# Fitting a minibinder to a nuclear transport factor 2 family protein

The surface this binder covers is a mostly helical stretch of the target, together with parts of the neighbouring strands. It mixes nonpolar side chains, including proline, leucine and tryptophan, with polar and charged ones. The target is a nuclear transport factor 2 family protein from Pseudomonadota, and the binder is a helical miniprotein of 76 residues. All structures and binding outcomes here are computed, not measured.

The target sequence: MHPRCSPHGRRRESRERREPTMSDVQELLAQALKRIERLEDEAAIREVMTRYGLAVDSGDEDACAQIYAEDCLIDIDGVAFMEGREQSRGIVASPLHQEIMPNCAHIMGPFTVKIDGQSAVATGYATVYLREGDQVRIWRQSYGRWELVKREGRWQVLKRISRSTGRDDCQALLNKGV

The starting binder: MKWRDLSPEARRRFFETGFDPEILEYMVRLMLDYLARRSGAGRLTEEGVATARELYAGIPEEWEELFERLLEEARR

The predicted pose of the binder on its target:
Amino acid sequence: MHPRCSPHGRRRESRERREPTMSDVQELLAQALKRIERLEDEAAIREVMTRYGLAVDSGDEDACAQIYAEDCLIDIDGVAFMEGREQSRGIVASPLHQEIMPNCAHIMGPFTVKIDGQSAVATGYATVYLREGDQVRIWRQSYGRWELVKREGRWQVLKRISRSTGRDDCQALLNKGV
Amino acid sequence: MKWRDLSPEARRRFFETGFDPEILEYMVRLMLDYLARRSGAGRLTEEGVATARELYAGIPEEWEELFERLLEEARR
């Protein structure tokens, strides 16, 4: 009934912009969703280290333990090692931590994040501030390498290496990079 | 639950179940440094010694010599 000239080969413009197909839209949507997922993963990973600081400052052993994978390894200054999630509770339970609460604040980051599938590496500084009367001072400044895995839909710390700044082994960890 | 609320036996189990001598020494040194700084004297005072003994009540017998040595070092 209506032979249409415009949408068919009667128009000879070689530069005519075509309308996106459903396949084009689906591909663009898939790309956008993948980018969103990566950004969500980066945000979730950075939140893990932040929640660690808040868990220890609140004295919450369970929240601290949930930061770590069941089979984690924690290495602080090459002398304090904790193997497994249950040993990580010692960070909170220790006499030192109990004595400095509520005067400490663990400020974690910011961190760089590099994701490779279900694994990630986050590196950055952490600073523990300690209130002494009406003054606040730095108790410990450290560089950290946090290796994370996504298990059961949740990013968990599989390995944490922490080194106090100013030490040769801290410089070595910095030079190793991400 | 705070450390001070734990029984001496529970505290001893903490020391025995997940830590080696190096971890124990590291933690005690940090505690004594904290107590020395808190005093304002720059060293462990008699009050700091009393606090440390209270906090580490129930330390295993094999660690007592190390603990006393660390106290003496911090008092200097």

At the start, the binder's second helix supplies much of the interface, reaching from target Val79 and Ala80, past Leu96 and Glu99, to Arg137 and Trp139. The binder's opening loop and its first and third helices add contacts around target Gly90, Ser94, Pro95 and Glu99. Each step makes one mutation in the running best, which is the starting design until something is predicted to beat it.

1. Binder Arg37, in the second helix, rests against target Arg137, putting like charges close together. What is Arg37→Tyr likely to do to target engagement? The prediction is weaker engagement, so the starting design stays. The variant cannot be placed on the target with confidence, which leaves the tyrosine's contacts unknown. Removing an apparent charge repulsion is evidently not enough, and the arginine may offer something, such as reach or flexibility, that a large rigid ring does not.

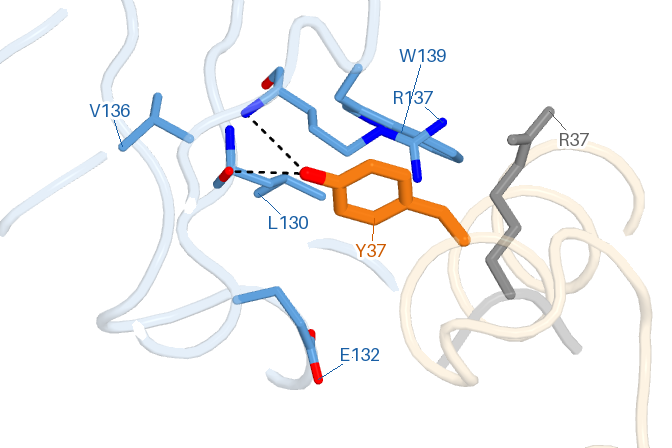
Arg37→Tyr, with the old side chain in gray, the new one in orange, and target residues including Leu130, Arg137 and Trp139 in blue. In every panel, a dashed line is a polar contact in that particular model; the discussion ignores those that don't recur across predictions.

2. Arg37→His puts a smaller, mostly neutral ring in place of the same binder arginine beside target Arg137. Does it weaken or strengthen the association? It is predicted to do neither, and Arg37 is kept. The modelled complex is again too uncertain to give contacts. Histidine seems better tolerated than tyrosine, perhaps because it is more polar, but there is no dependable structure to support that idea.

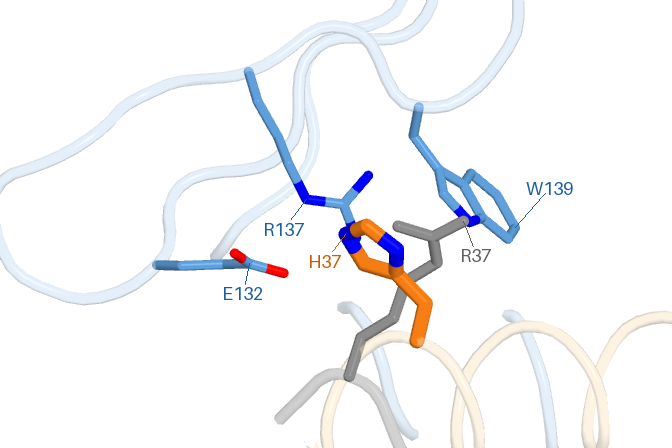
Arg37→His beside target Glu132, Arg137 and Trp139.

3. Lys2, in the binder's opening loop, only grazes target Gln98. True or false: Lys2→Arg would boost affinity for the target? False; predicted affinity stays about level, and the lysine remains. The arginine brushes Gln98 just as lightly. Both side chains are long and positively charged, so the swap probably preserves whatever this position contributes.

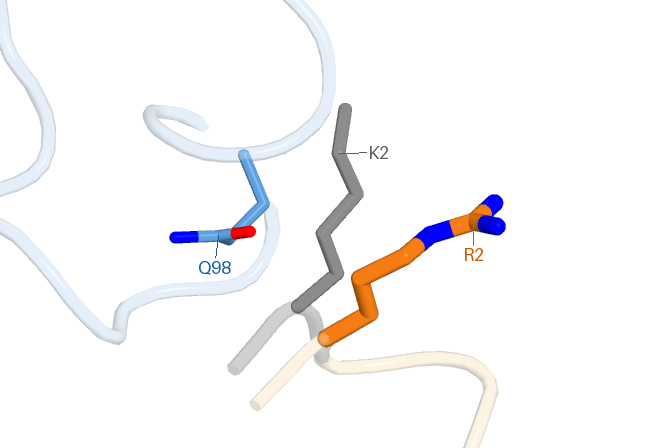
Lys2→Arg, shown with target Gln98.

4. Binder Tyr26, in the second helix, lies against Val79 and Ala80 on a target strand. Which binds more tightly, the Tyr26→Lys variant or the running best? Neither; they look equivalent in the prediction, and Tyr26 stays. No reliable bound arrangement emerges for the variant. Lysine's long hydrocarbon stem can sometimes stand in for part of a ring's packing, but there is no telling whether it does so here.

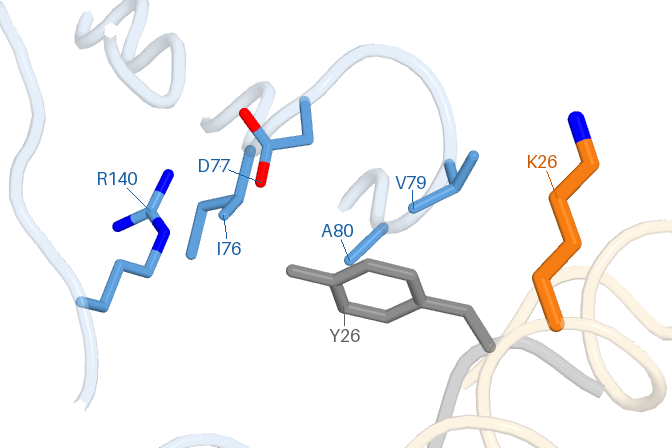
Tyr26→Lys among target Ile76, Asp77, Val79, Ala80 and Arg140.

5. Leu35, also in the binder's second helix, makes only glancing contact with target Glu99. What would you expect of Leu35→Met? Engagement is predicted to weaken, and the mutation is dropped. The variant's position on the target is uncertain, so contacts cannot explain the loss. One possibility is that the branched leucine helps hold the binder's own helices in place better than a flexible methionine does.

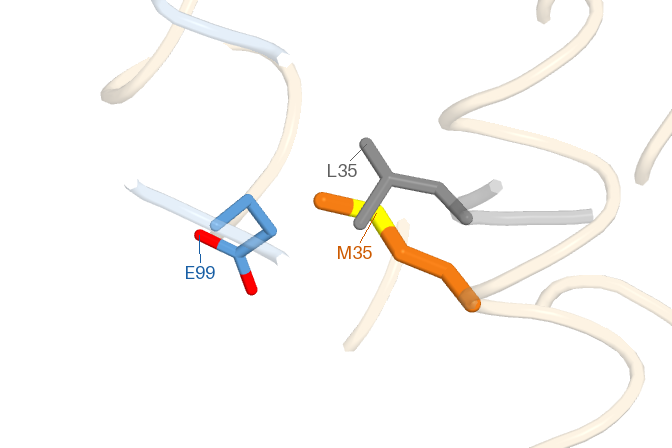
Leu35→Met, shown with target Glu99.

6. From the binder's third helix, Leu55 leans on target Glu99. Does Leu55→Lys loosen or tighten the association? It loosens the modelled association, so Leu55 stays. A lysine beside a glutamate suggests a salt bridge, but there is no trustworthy structure of this variant to show one. In the starting design Glu99 already pairs with binder Arg4 and Arg38, so another positive charge may crowd those partners while giving up the leucine's packing.

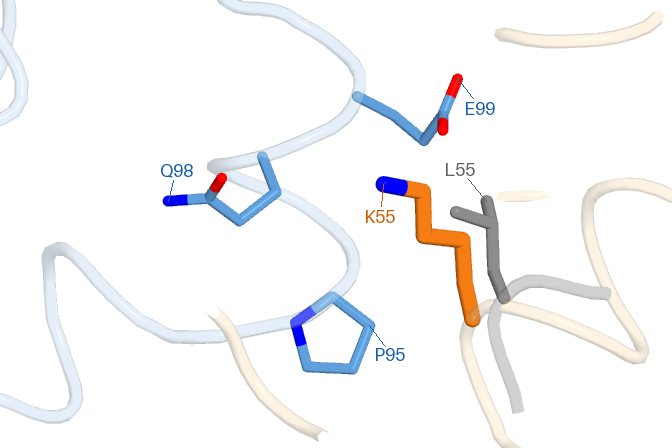
Leu55→Lys near target Pro95, Gln98 and Glu99.

7. Gly18, in the binder's first helix, has no consistent contact with the target. Is it true that Gly18→Tyr would raise affinity? True; predicted affinity goes up by a large margin, and this variant becomes the running best. The tyrosine settles against target Gln87 and Gly90, and binder Glu22 gains a contact with target Val79. A glycine in a target helix leaves the backbone exposed, offering a flat spot for an aromatic ring. Covering that spot probably explains much of the gain, and replacing the binder's own glycine may also steady its helix.

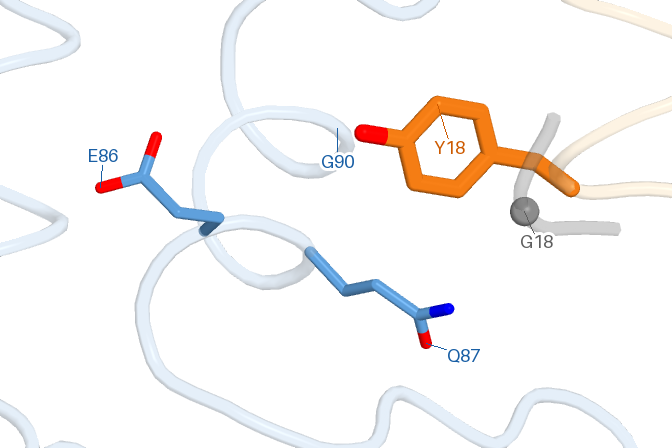
Gly18→Tyr beside target Glu86, Gln87 and Gly90.

8. Trp3, in the binder's opening loop, sits against target Pro95 and makes a backbone hydrogen bond to target Gln98. Compare Trp3→Leu with the running best: which holds the target more tightly? The running best does, by a wide predicted margin, and it keeps its place. Leucine still touches Pro95, but the hydrogen bond is gone. Binder Phe14 also loses target Gly90 and Ser94, while binder Phe15 and Phe19 pick up Pro95. The broad tryptophan ring may therefore help set how the first helix lies, in a way the smaller leucine cannot.

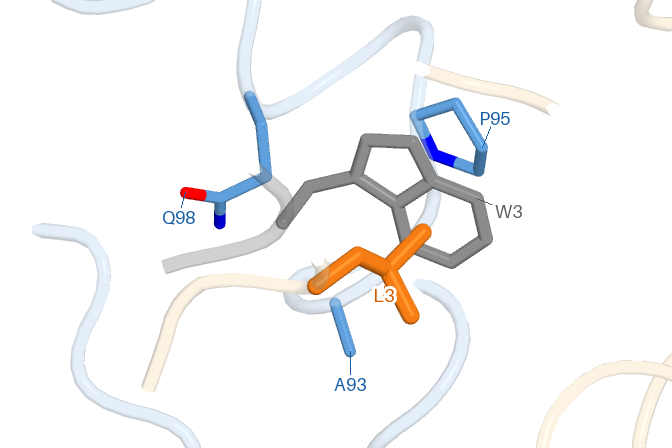
Trp3→Leu with target Ala93, Pro95 and Gln98.

9. Binder Tyr18 covers target Gln87 and Gly90 from the first helix. What follows for target engagement from Tyr18→Thr? Weaker engagement is expected, so the tyrosine stays. Threonine hardly reaches either residue, and the contact between binder Glu22 and target Val79 disappears. Binder Phe19 now meets target Met82 and Gly90, and binder Ile23 meets target Phe81, without making up the difference. The likely reason is that a short side chain cannot span the gap the ring fills.

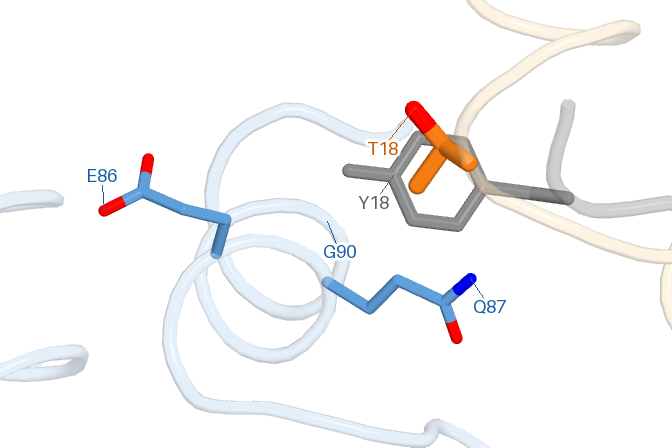
Tyr18→Thr beside target Glu86, Gln87 and Gly90.

10. Leu30, in the binder's second helix, presses against target Leu96. Does Leu30→Met weaken or strengthen the association? It strengthens the predicted association, and Met30 joins Tyr18 in the running best. Methionine keeps the Leu96 contact and also reaches target Trp139. Its longer, unbranched chain seems suited to bridging these nonpolar residues, and its sulfur is a generally favorable neighbour for aromatic rings.

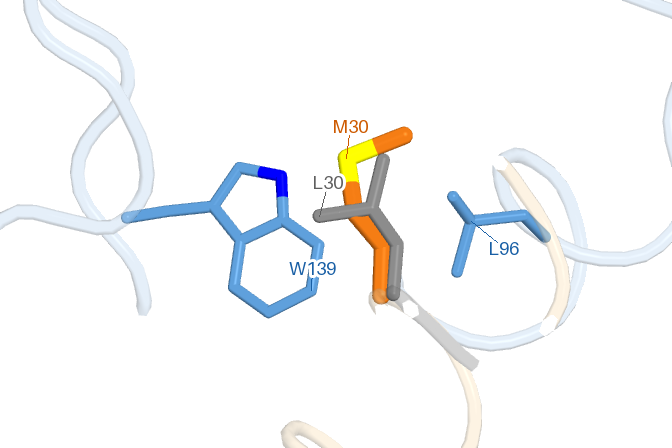
Leu30→Met with target Leu96 and Trp139.

11. In this running best, binder Arg37 still lies against target Arg137, positive charge near positive charge. True or false: Arg37→Val would improve affinity? False; computed affinity goes down, and Arg37 is retained. Valine touches Arg137 without the repulsion, and binder Asp33 gains a contact with target Trp139. Farther off, binder Trp3 trades its backbone hydrogen bond to target Gln98 for simple packing. The local contacts do not explain the loss. With tyrosine and valine worse and histidine level, the position may prefer a strongly polar side chain, and valine is also a poor helix former.

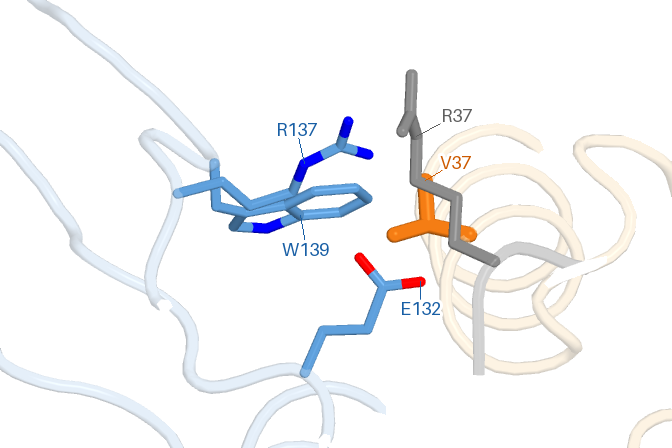
Arg37→Val beside target Glu132, Arg137 and Trp139.

12. Binder Tyr18, in the first helix, now contacts target Met82, Gln87 and Gly90, and hydrogen bonds to the backbone of Gln87 and Gly90. Which is the tighter binder, Tyr18→Asn or the running best? The running best is predicted to be far tighter, and it stays. Asparagine only skims Gln87, and binder Phe14 loses its contact with target Pro95. Like threonine, asparagine can form hydrogen bonds but appears too short to use them here, which points to the ring's size and reach as what matters.

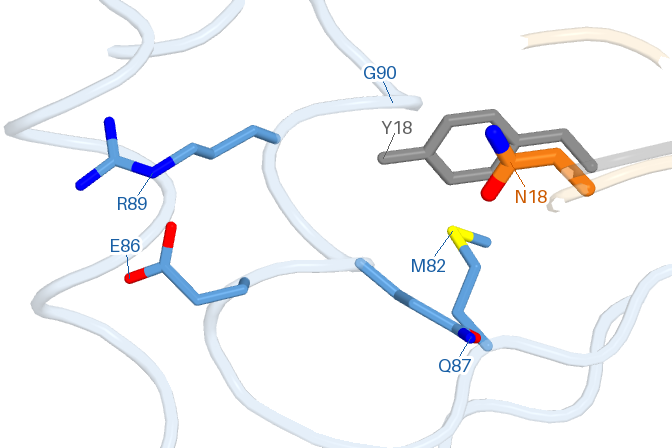
Tyr18→Asn among target Met82, Glu86, Gln87, Arg89 and Gly90.

13. Back in the opening loop, binder Lys2 has only a faint contact with target Gln98. How would Lys2→Leu affect engagement? The prediction is much weaker engagement, so the lysine is kept. Leucine's contact with Gln98 is just as faint, and elsewhere binder Ile23 loses touch with target Val79. These small changes do not account for so large a drop. Since arginine is tolerated here, the loop may need a positive or at least water-friendly side chain to hold its shape.

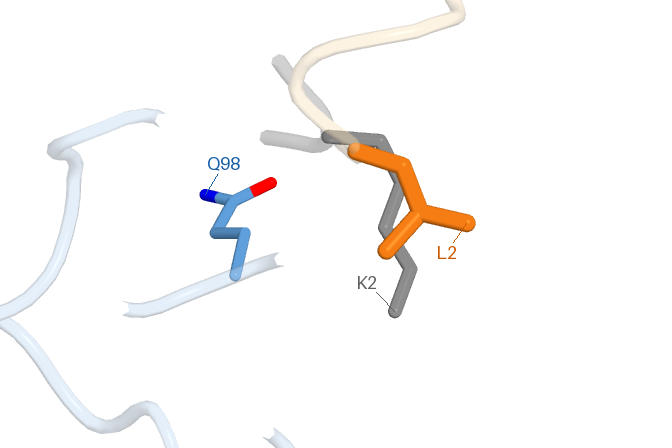
Lys2→Leu, shown with target Gln98.

14. Glu22, early in the binder's second helix, rests on target Val79. Does the charge reversal Glu22→Lys strengthen the association or weaken it? It weakens the computed association, and Glu22 stays. Lysine only brushes target Val79 and Phe81. Binder Ile23 loses Val79, and binder Tyr34 loses a hydrogen bond to the backbone of target Glu99. New contacts, from binder Phe15 to target Pro95 and from binder Tyr26 to target Ile76 and Ala80, do not compensate. Changes this widespread suggest that the second helix shifts into a less favorable seat.

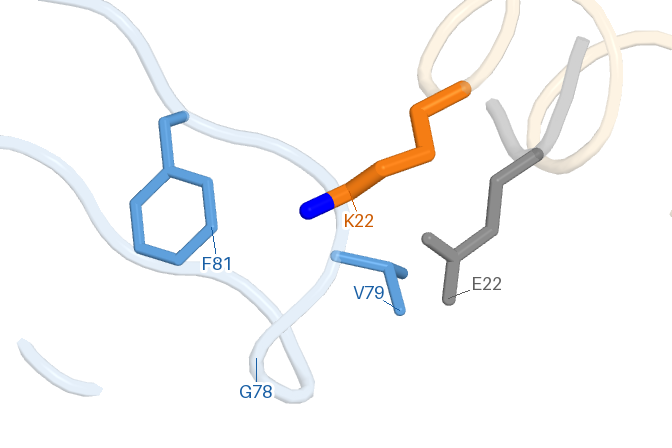
Glu22→Lys near target Gly78, Val79 and Phe81.

15. Binder Met27, in the second helix, lies against target Leu96. True or false: Met27→Glu would boost affinity? True; predicted affinity goes up, and the variant becomes the running best. Glutamate fits against target Pro95 and Leu96 and hydrogen bonds to Ser94 and to the backbone of Leu96. Backbone NH groups at the start of a helix lack their usual partners, so the carboxylate probably caps this short target helix. Elsewhere, binder Phe15 gains target Pro95 and binder Tyr26 gains target Ile76. Binder Glu22 and Ile23 let go of target Val79, and binder Trp3 exchanges its hydrogen bond to target Gln98 for packing.

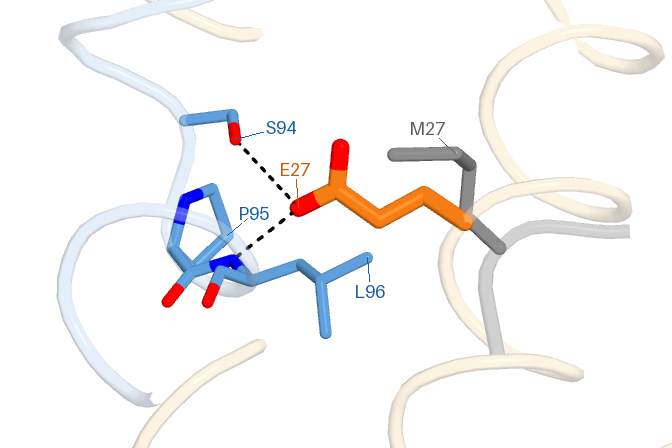
Met27→Glu with target Ser94, Pro95 and Leu96.

The best design overall carries Gly18→Tyr, Leu30→Met and Met27→Glu. It is predicted to bind far better than the starting design, and its interface is modelled with confidence.

Its sequence: MKWRDLSPEARRRFFETYFDPEILEYEVRMMLDYLARRSGAGRLTEEGVATARELYAGIPEEWEELFERLLEEARR

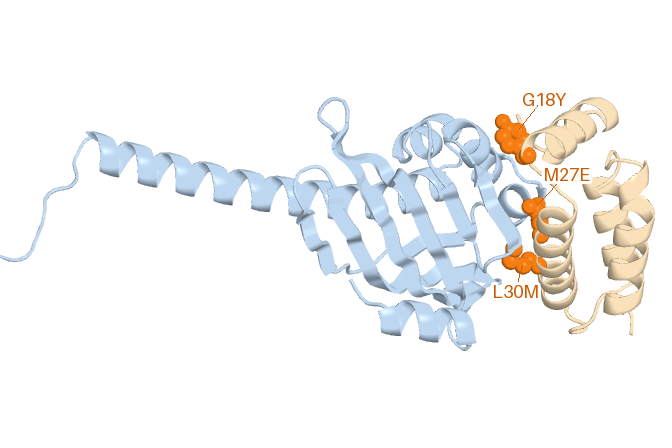
The whole final complex, with the target in pale blue, the binder in pale orange, and the side chains that differ from the start as orange spheres.

What does this target want from a binder? The predictions favor large side chains covering its helical stretch from Gln87 to Pro95. The biggest gain comes from tyrosine at binder position 18, lying over target Gly90. Tryptophan is favored at binder position 3, against target Pro95, which is also surrounded by binder Phe14, Phe15, Met31 and Tyr56, although those were never varied.

Along the binder's second helix, the predictions favor a hydrogen bond acceptor such as glutamate at position 27, facing target Ser94 and the Leu96 backbone, and a long nonpolar side chain such as methionine at position 30, spanning target Leu96 and Trp139. The final model also keeps binder Tyr34 against target Ile100, Leu130 and Trp139, along with salt bridges from binder Arg4 and Arg38 to target Glu99, though no step tests their worth.

The predictions disfavor shrinking the aromatic residues at binder positions 3 and 18, placing lysine at 22 or 55, and replacing Leu35 with methionine. They also favor a positive side chain at position 2, however marginal its contact looks. Binder Arg37 can stay despite its like-charged neighbour on the target, since none of the replacements tried improves predicted binding.